User: The target is a RAMA domain-containing protein from Actinomycetes. Where does this 85-residue minibinder sit on it?

Target: MPKISVDDEVYAVLEDNARGFEEPNDVLRRLLLGPNRAQPRRRGSAGGSTHSPRGKLAPLIASGIIKAGDTLTHAQVRKGQTWTAVVEPDGRIKTDQGRYDYPSPALGDLTGTSVDGWRSWTHDQSGKTLHQLRQEAGTS

Starting binder: SKFMEKFLAFAVKHFGDPQDAKEMAKEVKENLKKNAHKLSEEMSEEQLIVMALVLMPGGSLNFAKDFAKFLKKNLKAGLLDEYLS

Structure prediction before any mutation:
């Protein structure tokens, strides 16, 4: 069985796109659906670079407005549908579909439509939207 | 570049927040410099989706699918030629 090596950057993308308990290979199989002979090649050294926290909610965590582990909810009352997510320590949003740096993709993948995640995600513990919380943080 | 102007408009539409879109566009620009040589009009939809995920980390699969279509359209229009060797 041939094996491949992926660097930390590629591996992180696979983890971010994992659904449920998918392993990296499961993610690749789902995305590639009948792999062909031409594959993207990446041969970078994985000198892991420490950057600012990746998630857009990180400033809200740092200011104490929200906490890691807090929950987010979006309800579409007309459709009788509700979706939930969890705030991660690095400010990312975790749903059943994966981890997301940004509020809009996190919600859009659940609803199947383009949505404004800042205005559409409600922070359960405060009862306020992420937009309202960002405004309270003094961010303009 | 004309491609980056079109990408910013695309990203604003999908993110709903101009600041988020600008941050993503900056990252995509940097990733194109590193990876554009791997792009080709002959790539399958699936290959373009994987490339879209590489170019746009922190996006979603559904956003990557839309970005893959956007990439294909702009490859055909020649707007990515400045990034291709």
């Amino acid at each position: 069985m041939p094996k491949i090596s992926v660097d930390d950057e590629v591996y992180a993308v696979l983890e971010d796109n994992a659904r449920g308990f998918e392993e990296p290979n499961d993610v690749l199989r789902r995305l590639l659906l009948g792999p062909n002979r031409a594959q993207p090649r990446r041969r970078g050294s994985a000198g892991g670079s420490t950057h600012s926290p990746r998630g857009k909610l990180a400033p809200l965590i740092a200011s104490g407005i929200i906490k890691a582990g807090d929950t987010l909810t979006h309800a579409q009352v007309r459709k009788g549908q509700t979706w939930t997510a969890v705030v991660e320590p690095d400010g990312r949003i975790k749903t059943d579909q994966g981890r997301y740096d940004y509020p809009s993709p996190a919600l859009g993948d659940l609803t199947g439509t383009s949505v404004d995640g800042w205005r559409s995600w409600t922070h359960d513990q405060s009862g306020k939207t992420l937009h309202q919380l960002r405004q309270e943080a003094g961010t303009s | 570049s004309k491609f980056m102007e079109k990408f910013l408009a695309f990203a604003v539409k999908h993110f709903g927040d101009p600041q988020d879109a600008k941050e993503m566009a900056k990252e995509v620009k940097e990733n194109l410099k590193k990876n554009a040589h791997k792009l080709s009009e002959e790539m399958s939809e699936e290959q373009l989706i994987v490339m879209a995920l590489v170019l746009m980390p922190g996006g979603s699969l559904n956003f990557a699918k839309d970005f893959a279509k956007f990439l294909k359209k702009n490859l055909k229009a020649g707007l990515l030629d400045e990034y291709l060797s």

Expert: It covers the target's Tyr100 to Asp109 stretch, along with Lys56, Trp118, Arg134 and a helical patch at Leu31 and Leu32. All structures and binding outcomes here are computed, not measured.

User: What does S60G do, in the loop before binder helix 4?

Expert: It is predicted to be advantageous and becomes the running best. Ser60 lay against the target's Tyr100 and Pro105 and hydrogen-bonded to Asp109. Glycine only grazes them, but the backbones of binder Leu61 and Asn62 now bond to Asp109, replacing Asn62's side-chain bond. Removing the side chain may let the backbone settle closer.

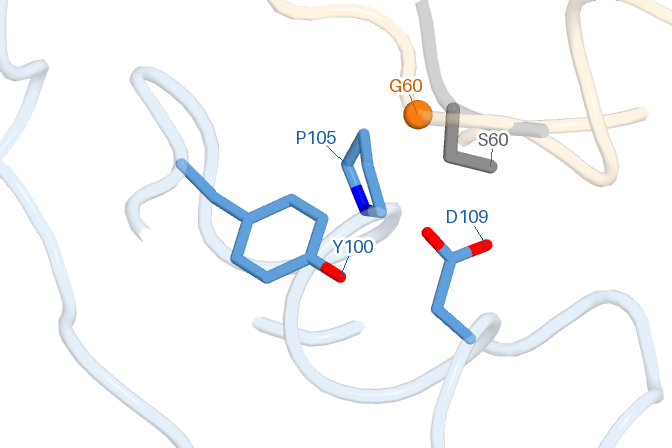
S60G beside target Tyr100, Pro105 and Asp109, with the old side chain gray, the new orange and target residues blue. Only one of the repeated predictions is pictured each time, with dashes for its possible hydrogen bonds; a bond that most other predictions lack is treated as absent in the text.

User: And N35H, in helix 2?

Expert: The mutation is predicted to be tolerated, without benefit, so it is not kept. Neither residue holds a lasting contact with the target.

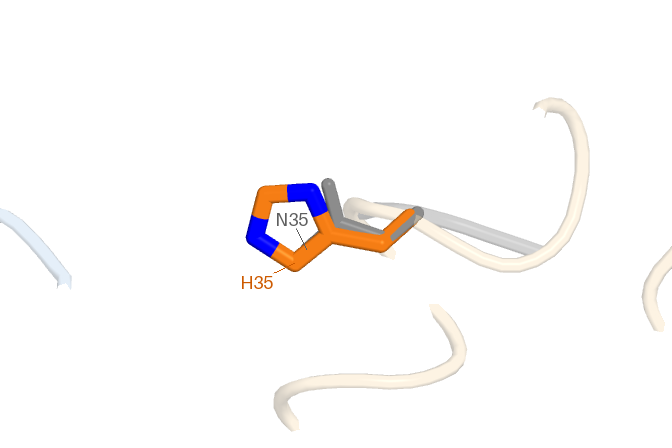
N35H, with no target residue close enough to draw.

User: What about M24I/P57H/G59F?

Expert: This candidate comes out behind in the prediction. In helix 2, Ile24 still meets target Tyr102 but loses methionine's backbone hydrogen bond to it. In the loop, His57 reaches target Val13 and Phe59 reaches Tyr102, and the binder shifts. No single mutation can be blamed.

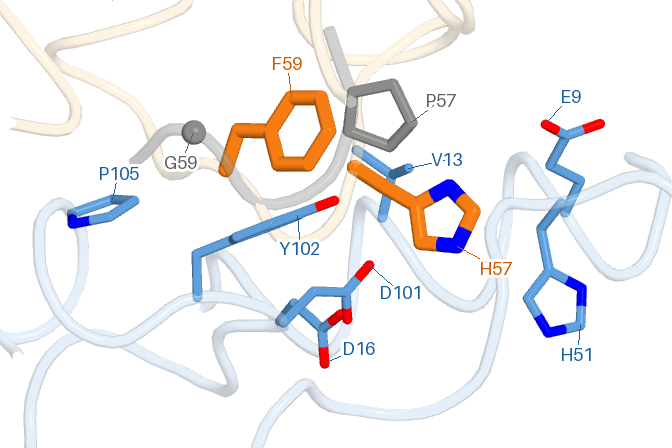
P57H/G59F near target Val13, Asp101, Tyr102 and Pro105.

User: How does E27D fare, in helix 2?

Expert: It is expected to hurt. The shorter acid gains a hydrogen bond to target Tyr102, but the binder moves, losing the packing of its Asp20 on target Trp118 and its Leu53 on target Leu31. Those losses may outweigh the bond.

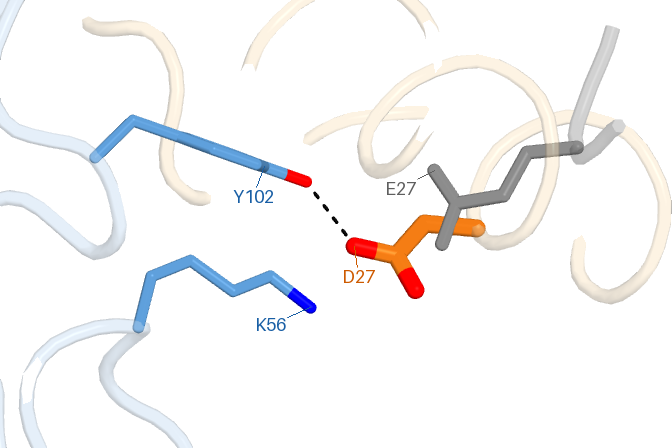
E27D beside target Lys56 and Tyr102.

User: And D17L/K38H/G60K?

Expert: The combination is predicted to be severely damaging, with no reliable bound arrangement. The binder's loop residue Asp17 rested on target Trp118 and formed a salt bridge with Arg134, which leucine cannot make. Lys60 may also crowd its loop, while binder Lys38 had little contact to lose. The effects cannot be separated.

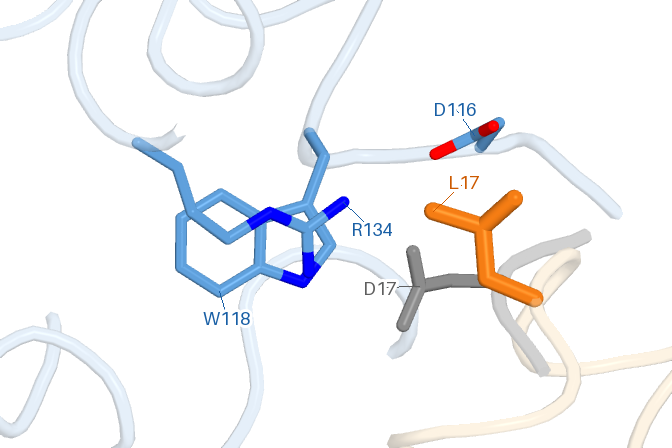
D17L on the earlier pose, near target Asp116, Trp118 and Arg134.

User: What happens with E23D, in helix 2?

Expert: It comes out ahead in the prediction and joins S60G in the running best. Aspartate keeps the salt bridge to target Lys56, without glutamate's packing against it, and the binder repositions. A shorter acid may hold that pair with less flexibility, though the contacts alone do not explain the gain.

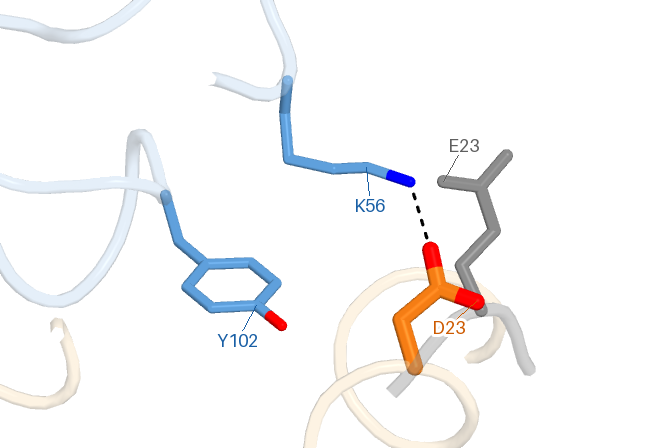
E23D beside target Lys56 and Tyr102.

User: And D20I, one helical turn earlier?

Expert: This is expected to be a far weaker binder, with no dependable placement on the target. Asp20 nestled among target Lys56, Tyr102 and Trp118, pairing with the lysine's charge and hydrogen-bonding to the tryptophan. Isoleucine can make neither polar interaction.

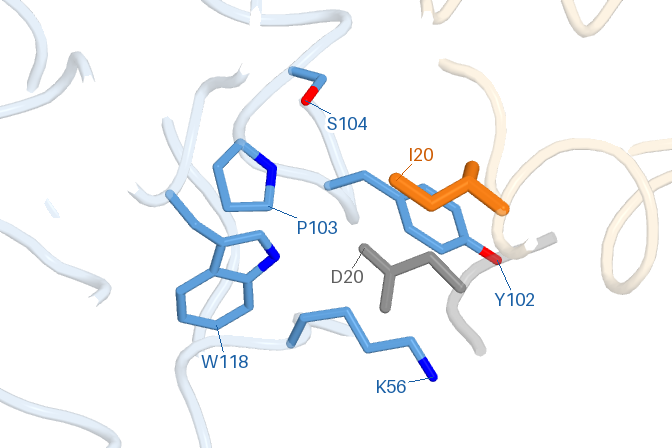
D20I among target Lys56, Tyr102 and Trp118.

User: What about D20G?

Expert: It is expected to hurt greatly. Glycine merely brushes target Tyr102, and in the shifted complex binder Phe15 loses its hold on target Tyr102 and Ser104. Since removing the side chain also costs so much, the site probably needs aspartate's polar contacts.

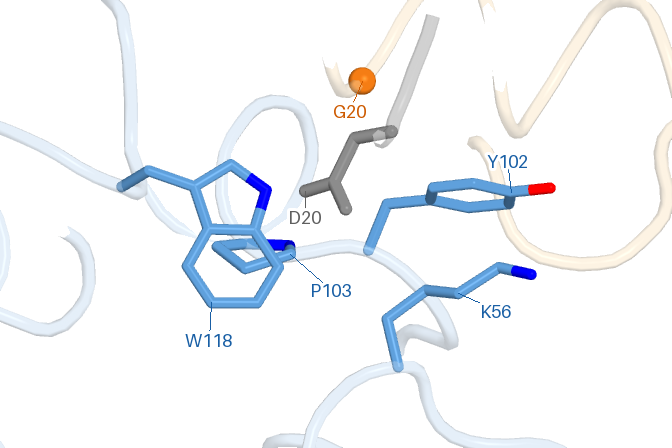
D20G among target Lys56, Tyr102 and Trp118.

User: How does D23T/M24Y/K38R do, all in helix 2?

Expert: It comes out far behind in the prediction. Arg38 gains a salt bridge to target Asp16 and packing on Ala12 and Val13, while Tyr24 preserves the contacts with target Tyr102. However, Thr23 gives up the salt bridge to target Lys56 and the binder shifts. That loss may contribute, but it is not isolated.

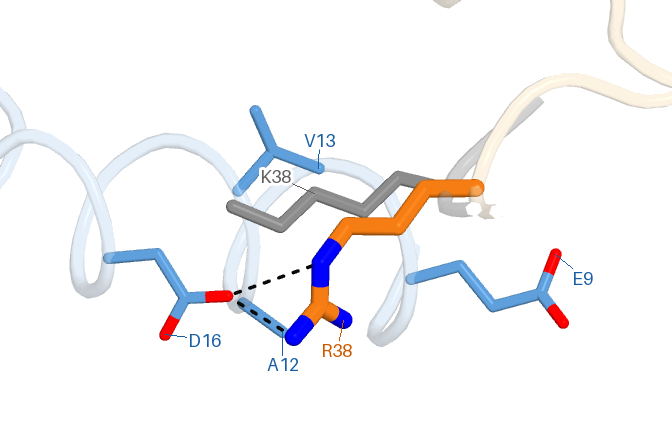
K38R near target Ala12, Val13 and Asp16.

User: And N62D, in helix 4?

Expert: The mutation is predicted to be damaging. Asn62 hydrogen-bonded to the backbone of target Gly108. Aspartate loses that bond and puts a negative charge beside target Asp109, so repulsion is plausible, although its backbone bond to Asp109 survives.

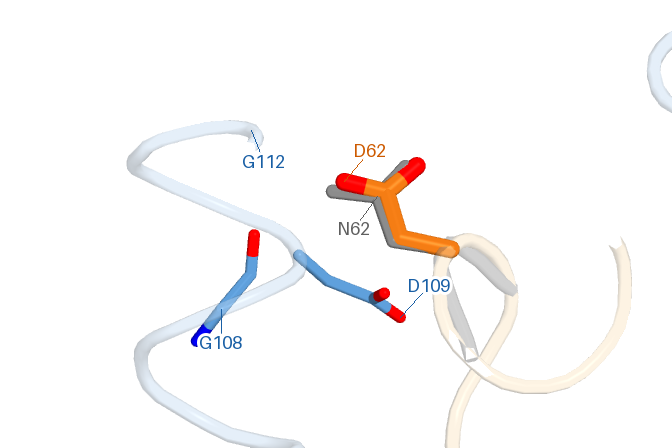
N62D beside target Gly108, Asp109 and Gly112.

User: What about F15I/G16N/D20M?

Expert: A much weaker binder is expected, and no trustworthy complex emerges. Phe15, in helix 1, lay against target Tyr102, Ser104 and Pro105, while its neighbor Gly16 made little contact. Losing binder Asp20 is the likeliest cause given the single mutations there, but the other two remain unjudged.

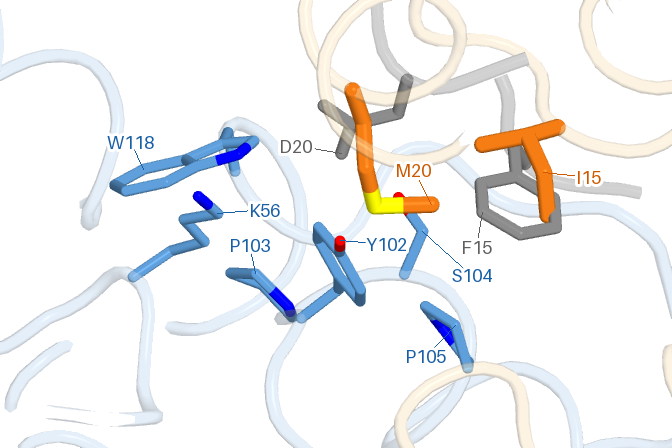
F15I/D20M near target Lys56, Tyr102, Pro105 and Trp118.

User: And G58Y, in the loop before helix 4?

Expert: It comes out behind in the prediction. Where glycine made only glancing contact, tyrosine leans on target Arg92, Arg99 and Asp101 and bonds backbone to backbone with Asp101. The binder also shifts, but the added contacts do not explain the decline.

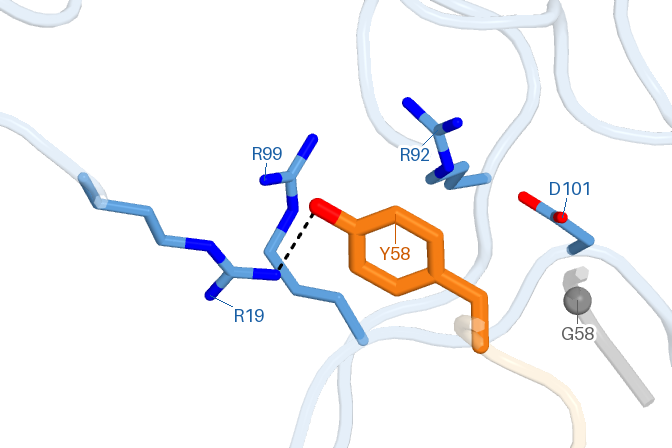
G58Y near target Arg92, Arg99 and Asp101.

User: How does F15I/G59S/F63M fare?

Expert: Together they are expected to help, and all three enter the running best. Ile15 retains packing on target Tyr102 and Pro105 and the backbone bond to Ser104. Ser59 now sits against Pro105, while Met63 in helix 4 largely gives up phenylalanine's contacts there. The binder shifts, and its Asn62 gains a side-chain bond to target Asp109. The fit around Pro105 may improve, but no mutation earns the credit alone.

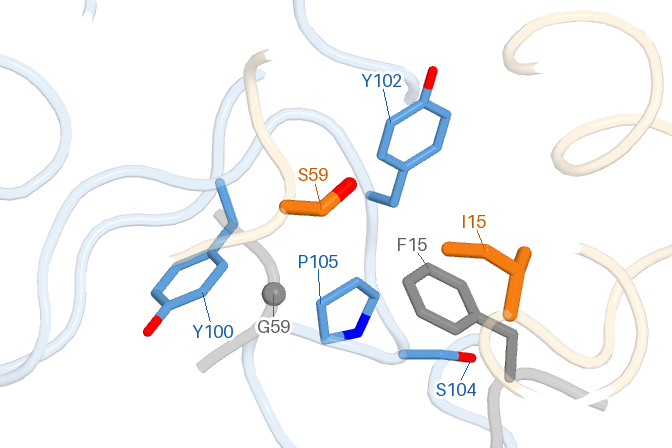
F15I/G59S around target Tyr102, Ser104 and Pro105.

User: What does D20Y do?

Expert: It is predicted to be highly damaging, leaving the binder without a convincing position. The large ring probably cannot reproduce aspartate's fit among target Lys56, Tyr102 and Trp118, or its hydrogen bond to the tryptophan.

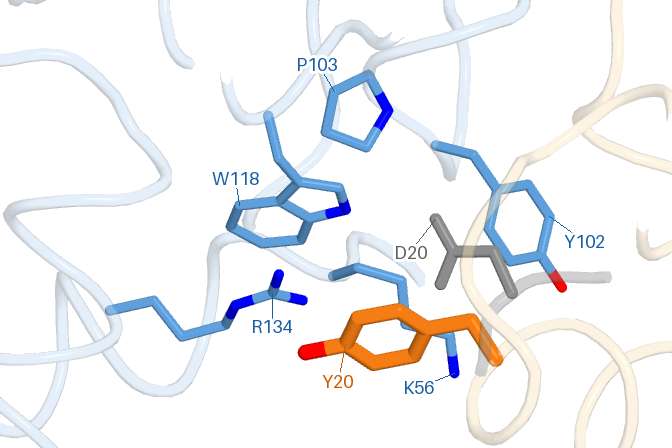
D20Y among target Lys56, Tyr102 and Trp118.

User: And L61Y, in helix 4?

Expert: It comes out level in the prediction, so leucine stays. Both side chains rest on target Leu31, suggesting that this patch accepts either an aliphatic or an aromatic partner.

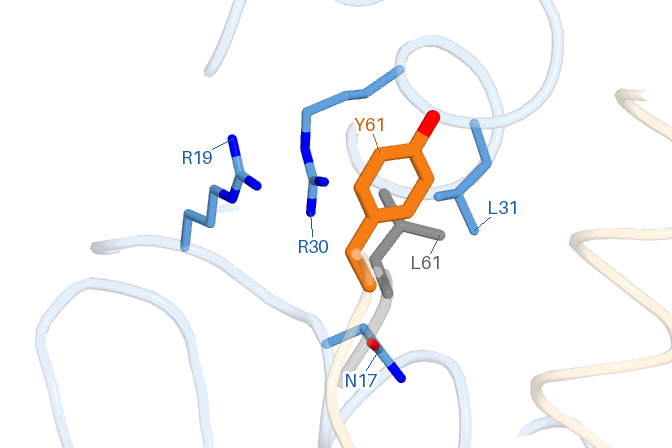
L61Y near target Arg30 and Leu31.

User: What about G60Y?

Expert: This is expected to hurt badly. Tyrosine adds packing on target Tyr100, Pro105 and Asp109, but the binder moves. Its Gly58 loses a backbone bond to target Asp101, and its Ser59 leaves Pro105. Bulk here seems to pry the loop away.

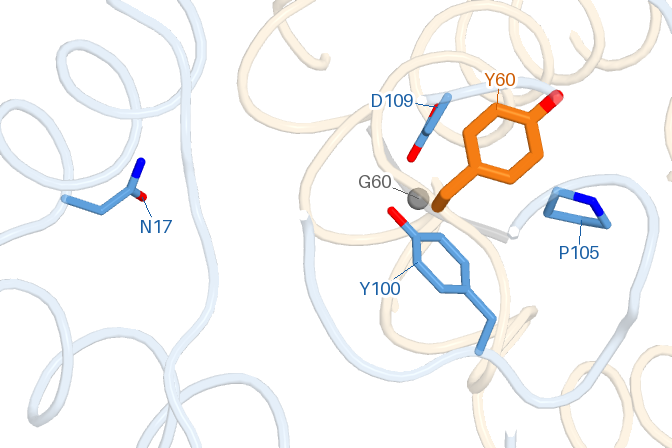
G60Y beside target Tyr100, Pro105 and Asp109.

User: And L53W/V54W/G60Y?

Expert: The candidate comes out far behind in the prediction. In helix 3, Trp53 loses leucine's packing on target Val13, and Trp54 only skims target Phe21. The same loop contacts disappear, as does binder Glu27's salt bridge to target Arg54. G60Y is very costly by itself, so the tryptophans' share is unclear.

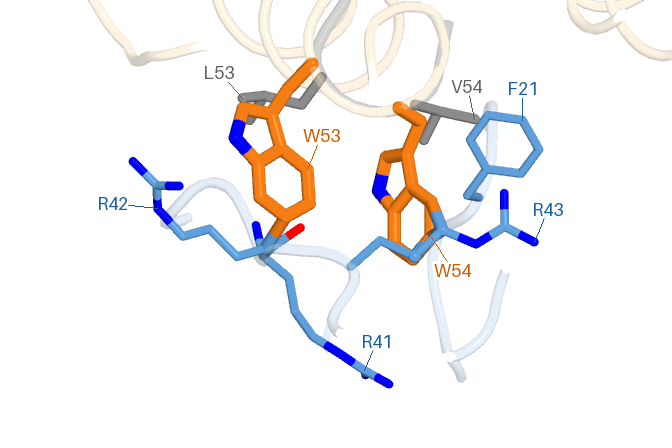
L53W/V54W near target Phe21, Arg41, Arg42 and Arg43.

User: Which candidate is best overall?

Expert: The one carrying F15I/E23D/G59S/S60G/F63M. It is expected to be a far stronger binder than the start, and its interface is predicted with confidence.

Final binder: SKFMEKFLAFAVKHIGDPQDAKDMAKEVKENLKKNAHKLSEEMSEEQLIVMALVLMPGSGLNMAKDFAKFLKKNLKAGLLDEYLS

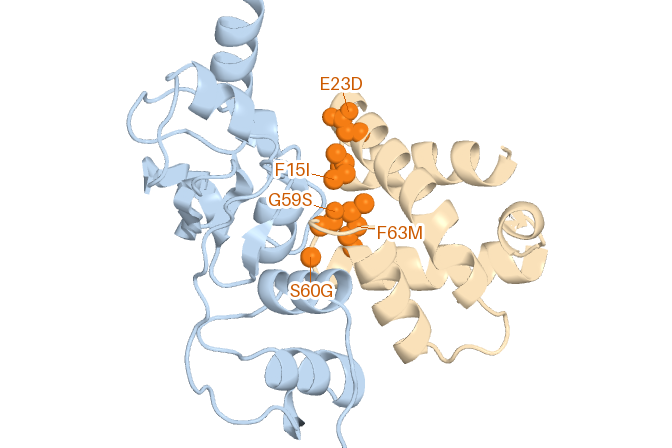
The final complex, with the target pale blue, the binder pale orange and side chains that differ from the start as orange spheres.

User: What does this target want from a binder?

Expert: The predictions favor acids facing its basic patch. The clearest case is binder Asp20, among target Lys56, Tyr102 and Trp118, where every replacement tried is very costly. Binder Asp23 pairs with target Lys56 and is preferred to glutamate, whereas position 27, near target Arg54, prefers the longer glutamate. Binder Asp17 pairs with target Arg134, though it is never changed alone.

Hydrophobic side chains complete the favored interface: binder Ile15 and Met24 on target Tyr102, binder Leu53 on target Val13, and leucine or tyrosine at binder position 61 on target Leu31. The binder's loop does best with small residues, Gly58, Ser59 and Gly60, followed by neutral Asn62 beside target Asp109.

The predictions argue against replacing Asp20, adding bulk at binder positions 58 or 60, and placing an acid at 62. Extra contacts are a poor trade when they displace the ones already there.